The target was a PTS EIIB type-1 domain-containing protein from Bacillota.

Target sequence: MAYKELARKIVENVGGKENVRSVVHCITRLRFKLKDEGKANTEVLKNMDGVVTVMKSGGQYQVVIGNHVPDVFEAVVKEGGFETSTSQSPEDDSNDSDQSLLSRAIDTI

Starting nanobody, numbered sequentially rather than by an antibody scheme: QLQLVESGGGLVQAGGSMRLSCAASRNVRDYIMGWHRQAPGKQRELVAKIFEGFTNYADSVKGRFTISRDNTKNTVYLQMNSLKVEDTAVYYCAASWGIGGGTYWGQGTQVTVSS

Predicted structure:
């Protein structure tokens, strides 16, 4: 229940589903590539319960969630109707802390 | 069950510095920890929050205040520099487990900045 409402507000405040090129996650963060970052309501996101902060780094609009990020990500994907593409997820964040290796560990076997 | 106790408030001259402490009754490593404040006649507002190495500051305090935590002491700090009369408020420590977990609040500590 709570994750659906958080996810709806996140999608709305990143500029709506039409503004999202892609979304992935790591252990603590949602990482959006947005079409126009100017459409995002950064101060609204920063003040939301369940959001620690927002960061812009490496061409990504990053929403820091903390421990619940996998559940929030699943809800965000459902709310926005985003494809969980398996054809290409090449950009490993090897230089970032808190790799999303756990979310990718099951793809071979 | 989680109790938060603030300390370190008091009277300080404008331009001065003060450090607030928030002692938690148990391990708060996995909580989003924060400071809020409420000035007379105003709504309570976020001042700063921290989770691991990620921080968030209200624009009105950015560059002047620093939130930090010491997990070995279960304590969160707010270092306040270059204090202004507008910073006068009751400061509350907060611990949030996330959505659905609720927020624990301390009793608050008064900070008064005189000109």
């Amino acid at each position: 229940m709570a994750y659906k409402e958080l996810a709806r507000k996140i999608v709305e405040n990143v500029g709506g589903k039409e503004n999202v090129r892609s979304v992935v996650h790591c252990i603590t963060r949602l990482r959006f590539k947005l079409k126009d970052e100017g459409k995002a309501n950064t101060e609204v996101l920063k003040n939301m319960d369940g959001v620690v902060t927002v960061m812009k780094s490496g061409g990504q609009y990053q929403v820091v969630i903390g421990n619940h990020v996998p559940d929030v990500f699943e809800a965000v994907v459902k709310e926005g109707g985003f494809e969980t593409s398996t054809s290409q997820s090449p950009e490993d964040d090897s230089n970032d802390s808190d790799q999303s290796l756990l979310s990718r560990a099951i793809d071979t076997i | 069950q989680l109790q938060l106790v603030e300390s370190g408030g008091g009277l300080v001259q404008a331009g001065g510095s003060m450090r607030l402490s928030c002692a938690a009754s148990r391990n708060v490593r996995d909580y989003i920890m924060g400071w809020h404040r409420q000035a007379p006649g105003k709504q309570r507002e976020l001042v700063a929050k921290i989770f691991e190495g990620f921080t968030n500051y209200a624009d009105s305090v950015k560059g002047r205040f620093t939130i930090s935590r010491d997990n070995t002491k279960n304590t969160v700090y707010l270092q306040m520099n270059s204090l202004k009369v507008e910073d006068t408020a009751v400061y509350y420590c907060a611990a949030s487990w996330g959505i659905g977990g609720g927020t624990y609040w301390g009793q608050g500590t008064q900070v008064t900045v005189s000109s």

Every structure and every effect on binding described here was predicted by computer, not measured.

## Candidate 1

With F51T+W97Y+G98A, computed binding went down against the starting nanobody, our template. In the binder's CDR2, F51 had packed on target V52, G66 and N67, a spread that small threonine would struggle to cover. In CDR3, W97 had made a backbone hydrogen bond to target H68, which G98 only grazed. The candidate could not be placed reliably, so its new contacts were unknown.

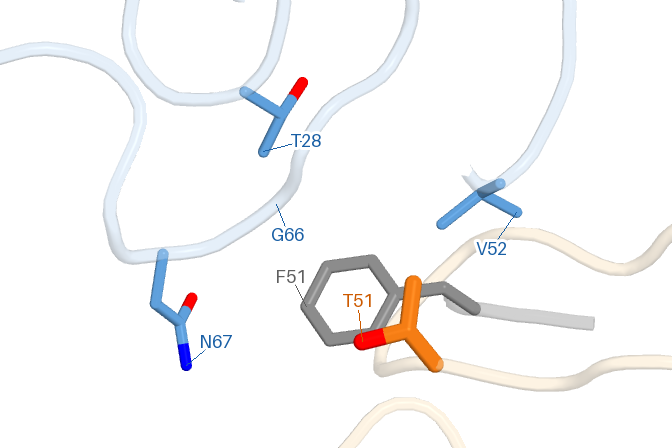
F51T near target T28, V52, G66 and N67, with the old side chain gray, the new one orange and target residues blue. In every panel, a dashed line is a polar contact in that particular model; the text follows the consensus of the predictions, so the two can differ.

## Candidate 2

F51S+N56K also lowered computed binding. Serine removed the same ring, while lysine replaced a CDR2 asparagine that had hydrogen-bonded to the backbone of target K46 and V52 and rested against T53. No dependable pose emerged, but a long, positive side chain seemed a poor match beside a target lysine.

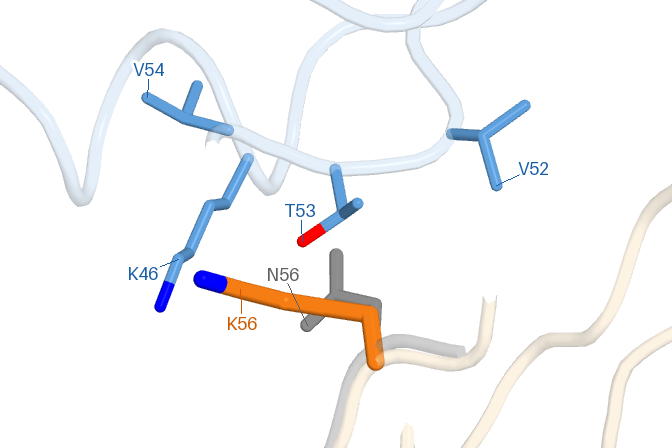
N56K, laid onto the template's pose, with target K46, V52, T53 and V54.

## Candidate 3

Computed binding fell with N56Q+W97Q, and the pose was uncertain. Glutamine kept the amide at binder position 56, but its extra carbon may have spoiled the spacing to the target backbone. The loss of the ring at 97, beside target H68, could equally have been responsible.

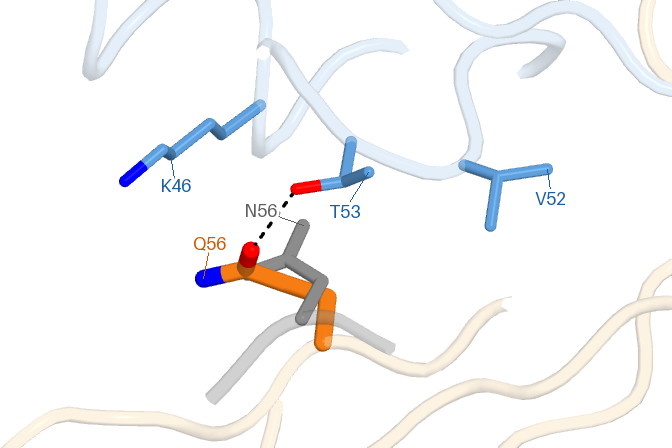
N56Q beside target K46, V52 and T53.

## Candidate 4

D30S+N56T sent computed binding down, with no trustworthy placement. In CDR1, D30 had only brushed target N67. That made binder position 56 the likelier suspect, since threonine's short, branched side chain could hardly reproduce the amide's hydrogen bonds.

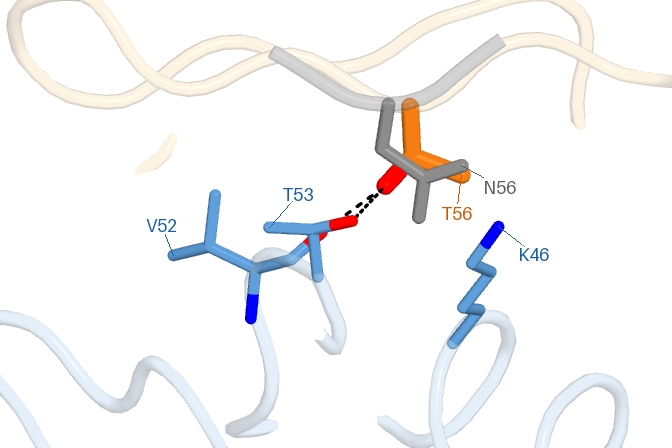
N56T with target K46, V52 and T53.

## Candidate 5

Under K49M+F54M, computed binding dropped. Consider what these CDR2 residues had been doing: K49 hydrogen-bonded to the backbone of target K46 and V51 and leaned on V52, while F54 lay against target R29, M55 and V64. Methionine offered neither an amine for backbone carbonyls nor a flat ring. The new contacts could not be established.

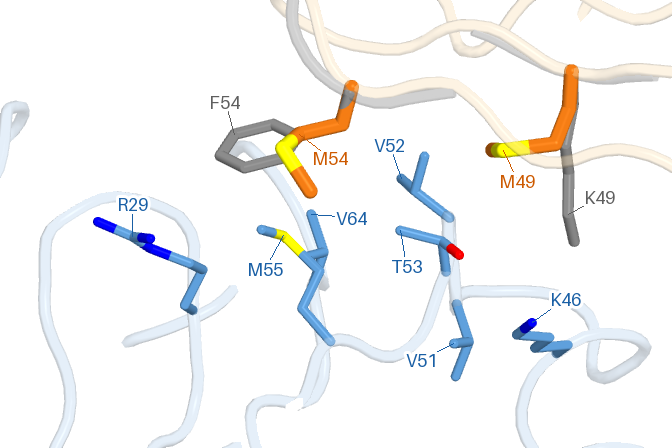
K49M+F54M, overlaid on the template's pose, with target R29, K46, V51, V52, M55 and V64.

## Candidate 6

F54G+I99F reduced computed binding and left the docking unresolved. Glycine stripped away the side chain that had covered target M55 and V64. In CDR3, I99 had nestled against target A2, L6, D49 and G50, where a bulkier ring may have fitted poorly.

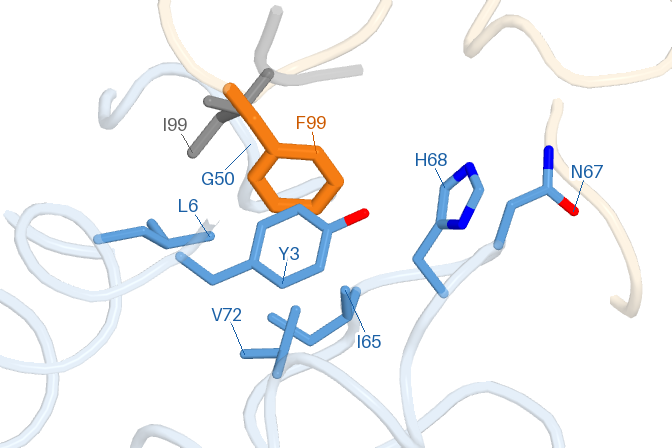
I99F among target Y3, L6, G50, I65, N67, H68 and V72.

## Candidate 7

Computed binding went down for I32V+F54L. Valine shortened a CDR1 side chain that had touched target V52, and leucine replaced the ring facing target R29, M55 and V64. Both were still hydrophobic, yet no convincing pose formed, suggesting that size or shape mattered at one site or both.

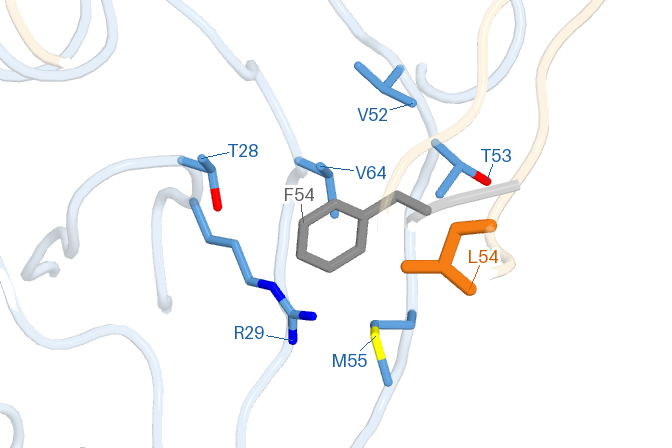
F54L with target T28, R29, V52, T53, M55 and V64.

## Candidate 8

I32E+N56L+W97P weakened computed binding. Without a reliable structure, three explanations stayed open. Glutamate brought a charge beside hydrophobic target V52, leucine's side chain could not hydrogen-bond to the target backbone, and proline constrained the binder backbone where it had bonded to target H68.

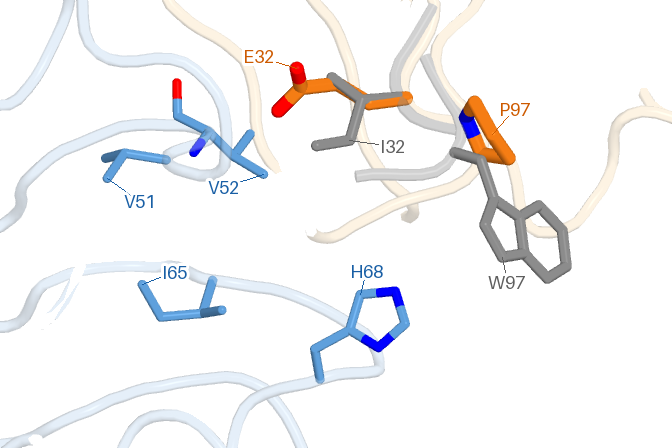
I32E+W97P, set on the template's pose, near target V51, V52, I65 and H68.

## Candidate 9

With I32E+N56W+G98L, computed binding declined and the binding mode was unclear. The charge near target V52 returned, this time with two much larger side chains. Tryptophan may have crowded the target backbone that binder N56 had held, and leucine may have restricted CDR3 near target H68.

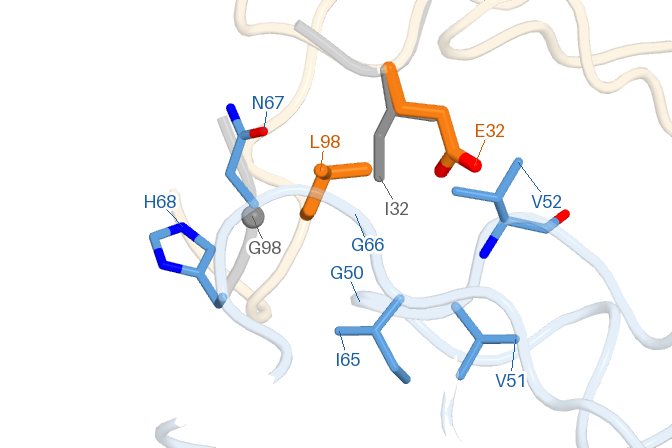
I32E+G98L, laid onto the template's pose, with target G50 to V52 and I65 to H68.

## Candidate 10

I32T+F51S took computed binding down. Both binder positions had packed against target V52, and both became smaller and more polar. That plausibly left the valine poorly covered, although the model was too uncertain to show it, and the pair could not be separated.

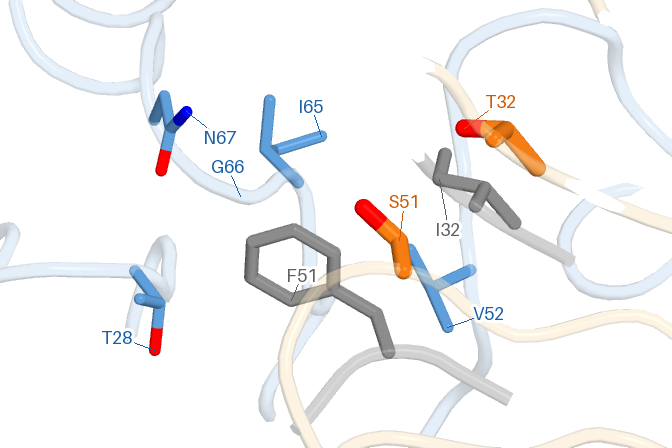
I32T+F51S around target T28, V52, I65, G66 and N67.

## Candidate 11

Computed binding was lower with K49L+E52T, which gave no settled pose. In CDR2, E52 had sat near target D98, so threonine should have eased a repulsion between like charges. Any benefit was perhaps outweighed by losing binder K49's hydrogen bonds to the target backbone.

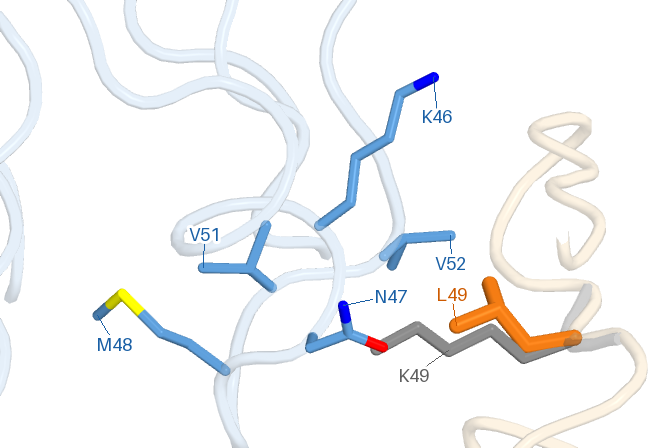
K49L, superimposed on the template's pose, with target K46, N47, M48, V51 and V52.

## Candidate 12

K49M+F54G brought computed binding down, leaving the starting nanobody as the template. The binder gave up both the amine that had reached target K46 and V51 and the ring over target M55 and V64. Either loss could have explained why it found no clear position.

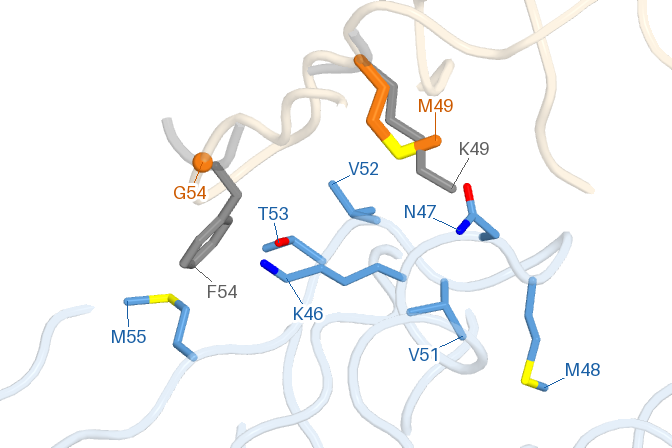
K49M+F54G, placed on the template's pose, with target K46, V51, V52, T53 and M55.

## Candidate 13

With I32T+W97H+G102P, computed binding went up sharply. In CDR3, H97 kept the backbone hydrogen bond to target H68, added another to N67, packed against N67 and made a further hydrogen bond to H68. A compact, polar ring plausibly suited this polar target loop better than tryptophan had.

Meanwhile, binder T32 only skimmed target V52, and binder I99 traded target G50 for Y3. P102, also in CDR3, had no steady contact, like the glycine before it, but may have stiffened the loop. No substitution could be credited alone, and all three entered the new template.

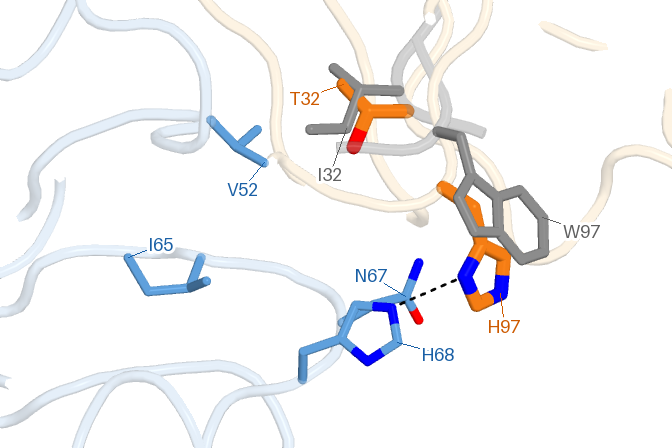
I32T+W97H with target V52, I65, N67 and H68.

## Candidate 14

V28I+G100P raised computed binding further, and both were carried into the template. In CDR3, G100 had hardly reached target A2 and Y3, whereas proline packed on both, probably adding rigidity as well as nonpolar surface. Binder N56 gained packing on target K46. In exchange, binder I99 left target Y3, and H97 lost its extra bond to target H68 while keeping the backbone ones. Position 28 in CDR1 made no lasting contact before or after, so contacts could not explain any part it played.

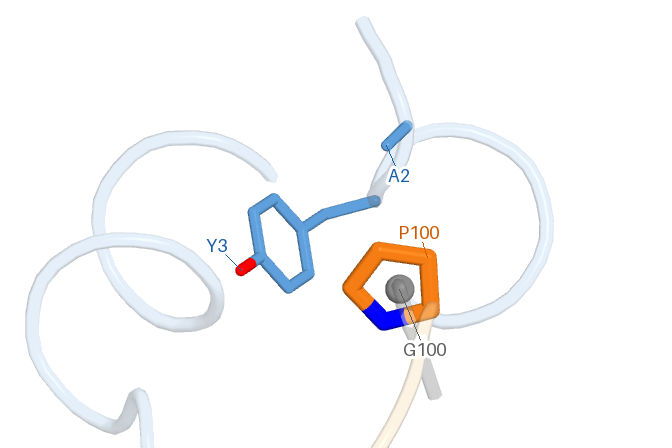
G100P beside target A2 and Y3.

## Candidate 15

Against that template, computed binding plunged with G98K+I99T+P100Y. Lysine replaced a flexible glycine near target H68, threonine shrank the side chain resting on target D49, and tyrosine replaced the proline against target A2 and Y3. Together they may have reshaped CDR3, but there was no credible pose to check.

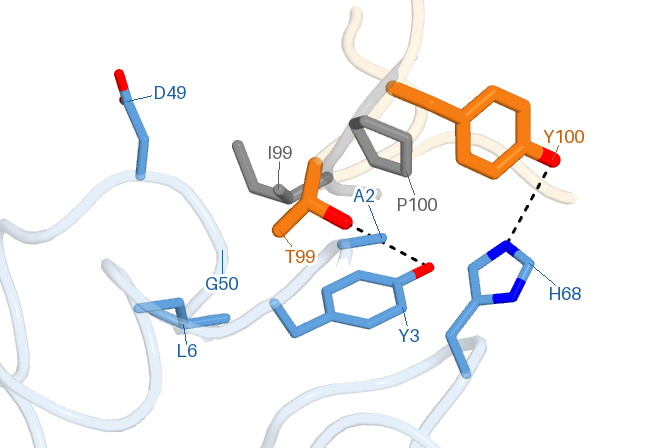
I99T+P100Y with target A2, Y3, L6, D49, G50 and H68.

## Candidate 16

R29I+H97Y+P100E drove computed binding far down and left the complex undefined. The binder's R29, in CDR1, had held no steady contact, so suspicion fell on CDR3. Tyrosine may have been too large beside target N67 and H68, and glutamate put a flexible, charged residue where proline had met target A2 and Y3.

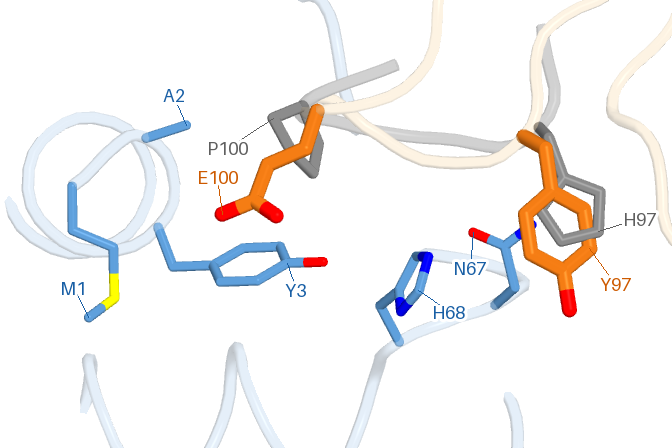
H97Y+P100E near target M1, A2, Y3, N67 and H68.

## Candidate 17

Computed binding fell with F51M+F54Y+I99Q, and here we could inspect the contacts. Binder M51 kept target V52 and G66 but exchanged N67 for T28. Y54 retained all of phenylalanine's partners, while Q99 merely brushed target Y3 and D49.

Binder S96 gained a hydrogen bond to target D49, but D30 and H97 lost their backbone bonds to target N67, and binder N56 stopped packing on target K46. A looser hold on N67 was one plausible cause, and the template stayed.

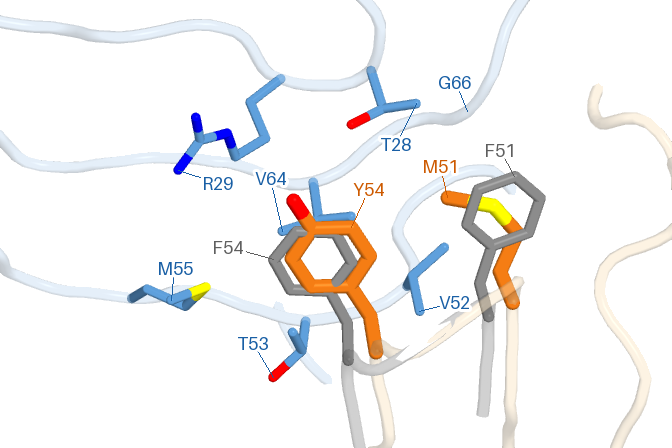
F51M+F54Y with target T28, R29, V52, M55, V64 and G66.

## Candidate 18

F54M+Y57D+G98T cut computed binding steeply. Binder M54 kept target V64 and reached T28, but let go of R29 and M55. Also in CDR2, D57 lost tyrosine's faint touch on target K46. Binder T98 packed on target I65 and N67 and hydrogen-bonded to the N67 backbone, yet neighbouring H97 lost its packing and its backbone bonds to that loop. The new contacts may thus have displaced more valuable ones.

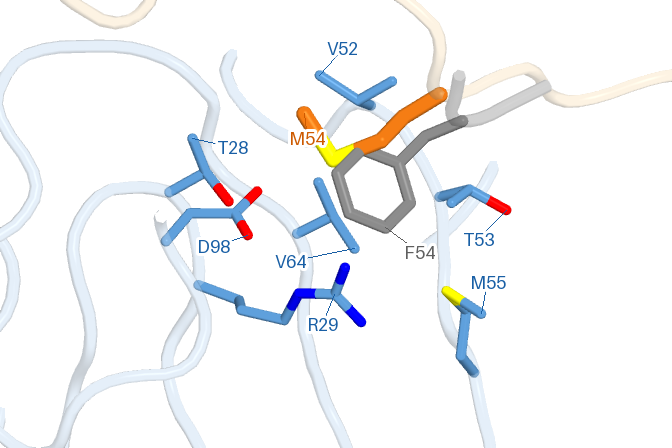
F54M among target T28, R29, V52, T53, M55 and V64.

## Candidate 19

Computed binding went down a long way with F54V+Y57W+H97L, and no pose could be trusted. Valine probably could not span target R29, M55 and V64, tryptophan added bulk near target K46, and leucine offered a nonpolar side chain to polar target N67 and H68.

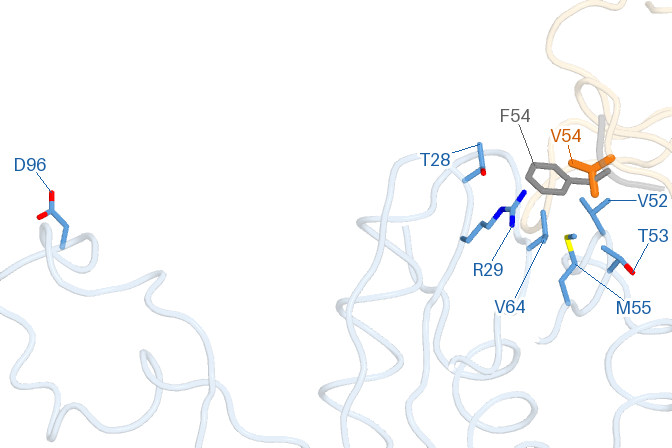
F54V with target T28, R29, V52, T53, M55 and V64.

## What the predictions favored

The best design was candidate 14, carrying V28I+I32T+W97H+G100P+G102P. Its computed binding stood far above that of the starting nanobody, although its interface was predicted with only moderate confidence.

Final sequence: QLQLVESGGGLVQAGGSMRLSCAASRNIRDYTMGWHRQAPGKQRELVAKIFEGFTNYADSVKGRFTISRDNTKNTVYLQMNSLKVEDTAVYYCAASHGIPGPTYWGQGTQVTVSS

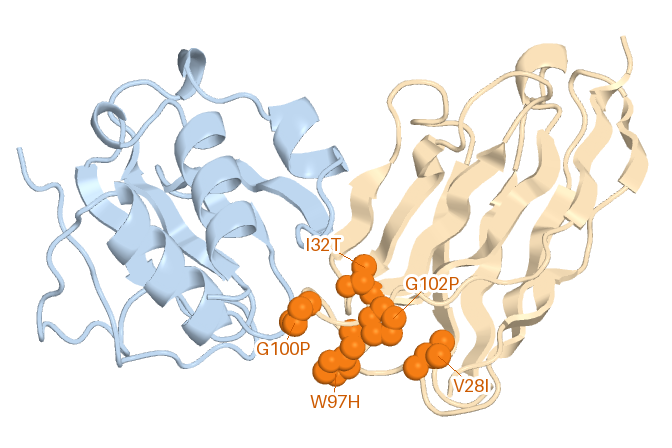
The final complex, with the target pale blue, the binder pale orange and side chains that differ from the start as orange spheres.

So what did this target want? In the binder's CDR2, the predictions favored hydrogen bonds to the target backbone: lysine at 49 for target K46, M48 and V51, and asparagine at 56 for target K46 and V52. They also favored aromatic rings, with F51 on target V52, G66 and N67, and F54 on target R29, M55 and V64.

In CDR3, they favored histidine at 97 against target N67 and H68, supported from CDR1 by D30's backbone bond to N67. Next came glycine at 98, isoleucine at 99 against target D49, and proline at 100 against target A2 and Y3. The binder's framework residues D59 and K62 remained near like charges, target E43 and K46, but were never varied.

Because substitutions always came in groups, each preference was an inference. With that caution, the predictions argued against removing the amine at binder position 49, replacing the short amide at 56, giving up the rings at 51 and 54, putting a negative charge at 32, or adding bulk at 98.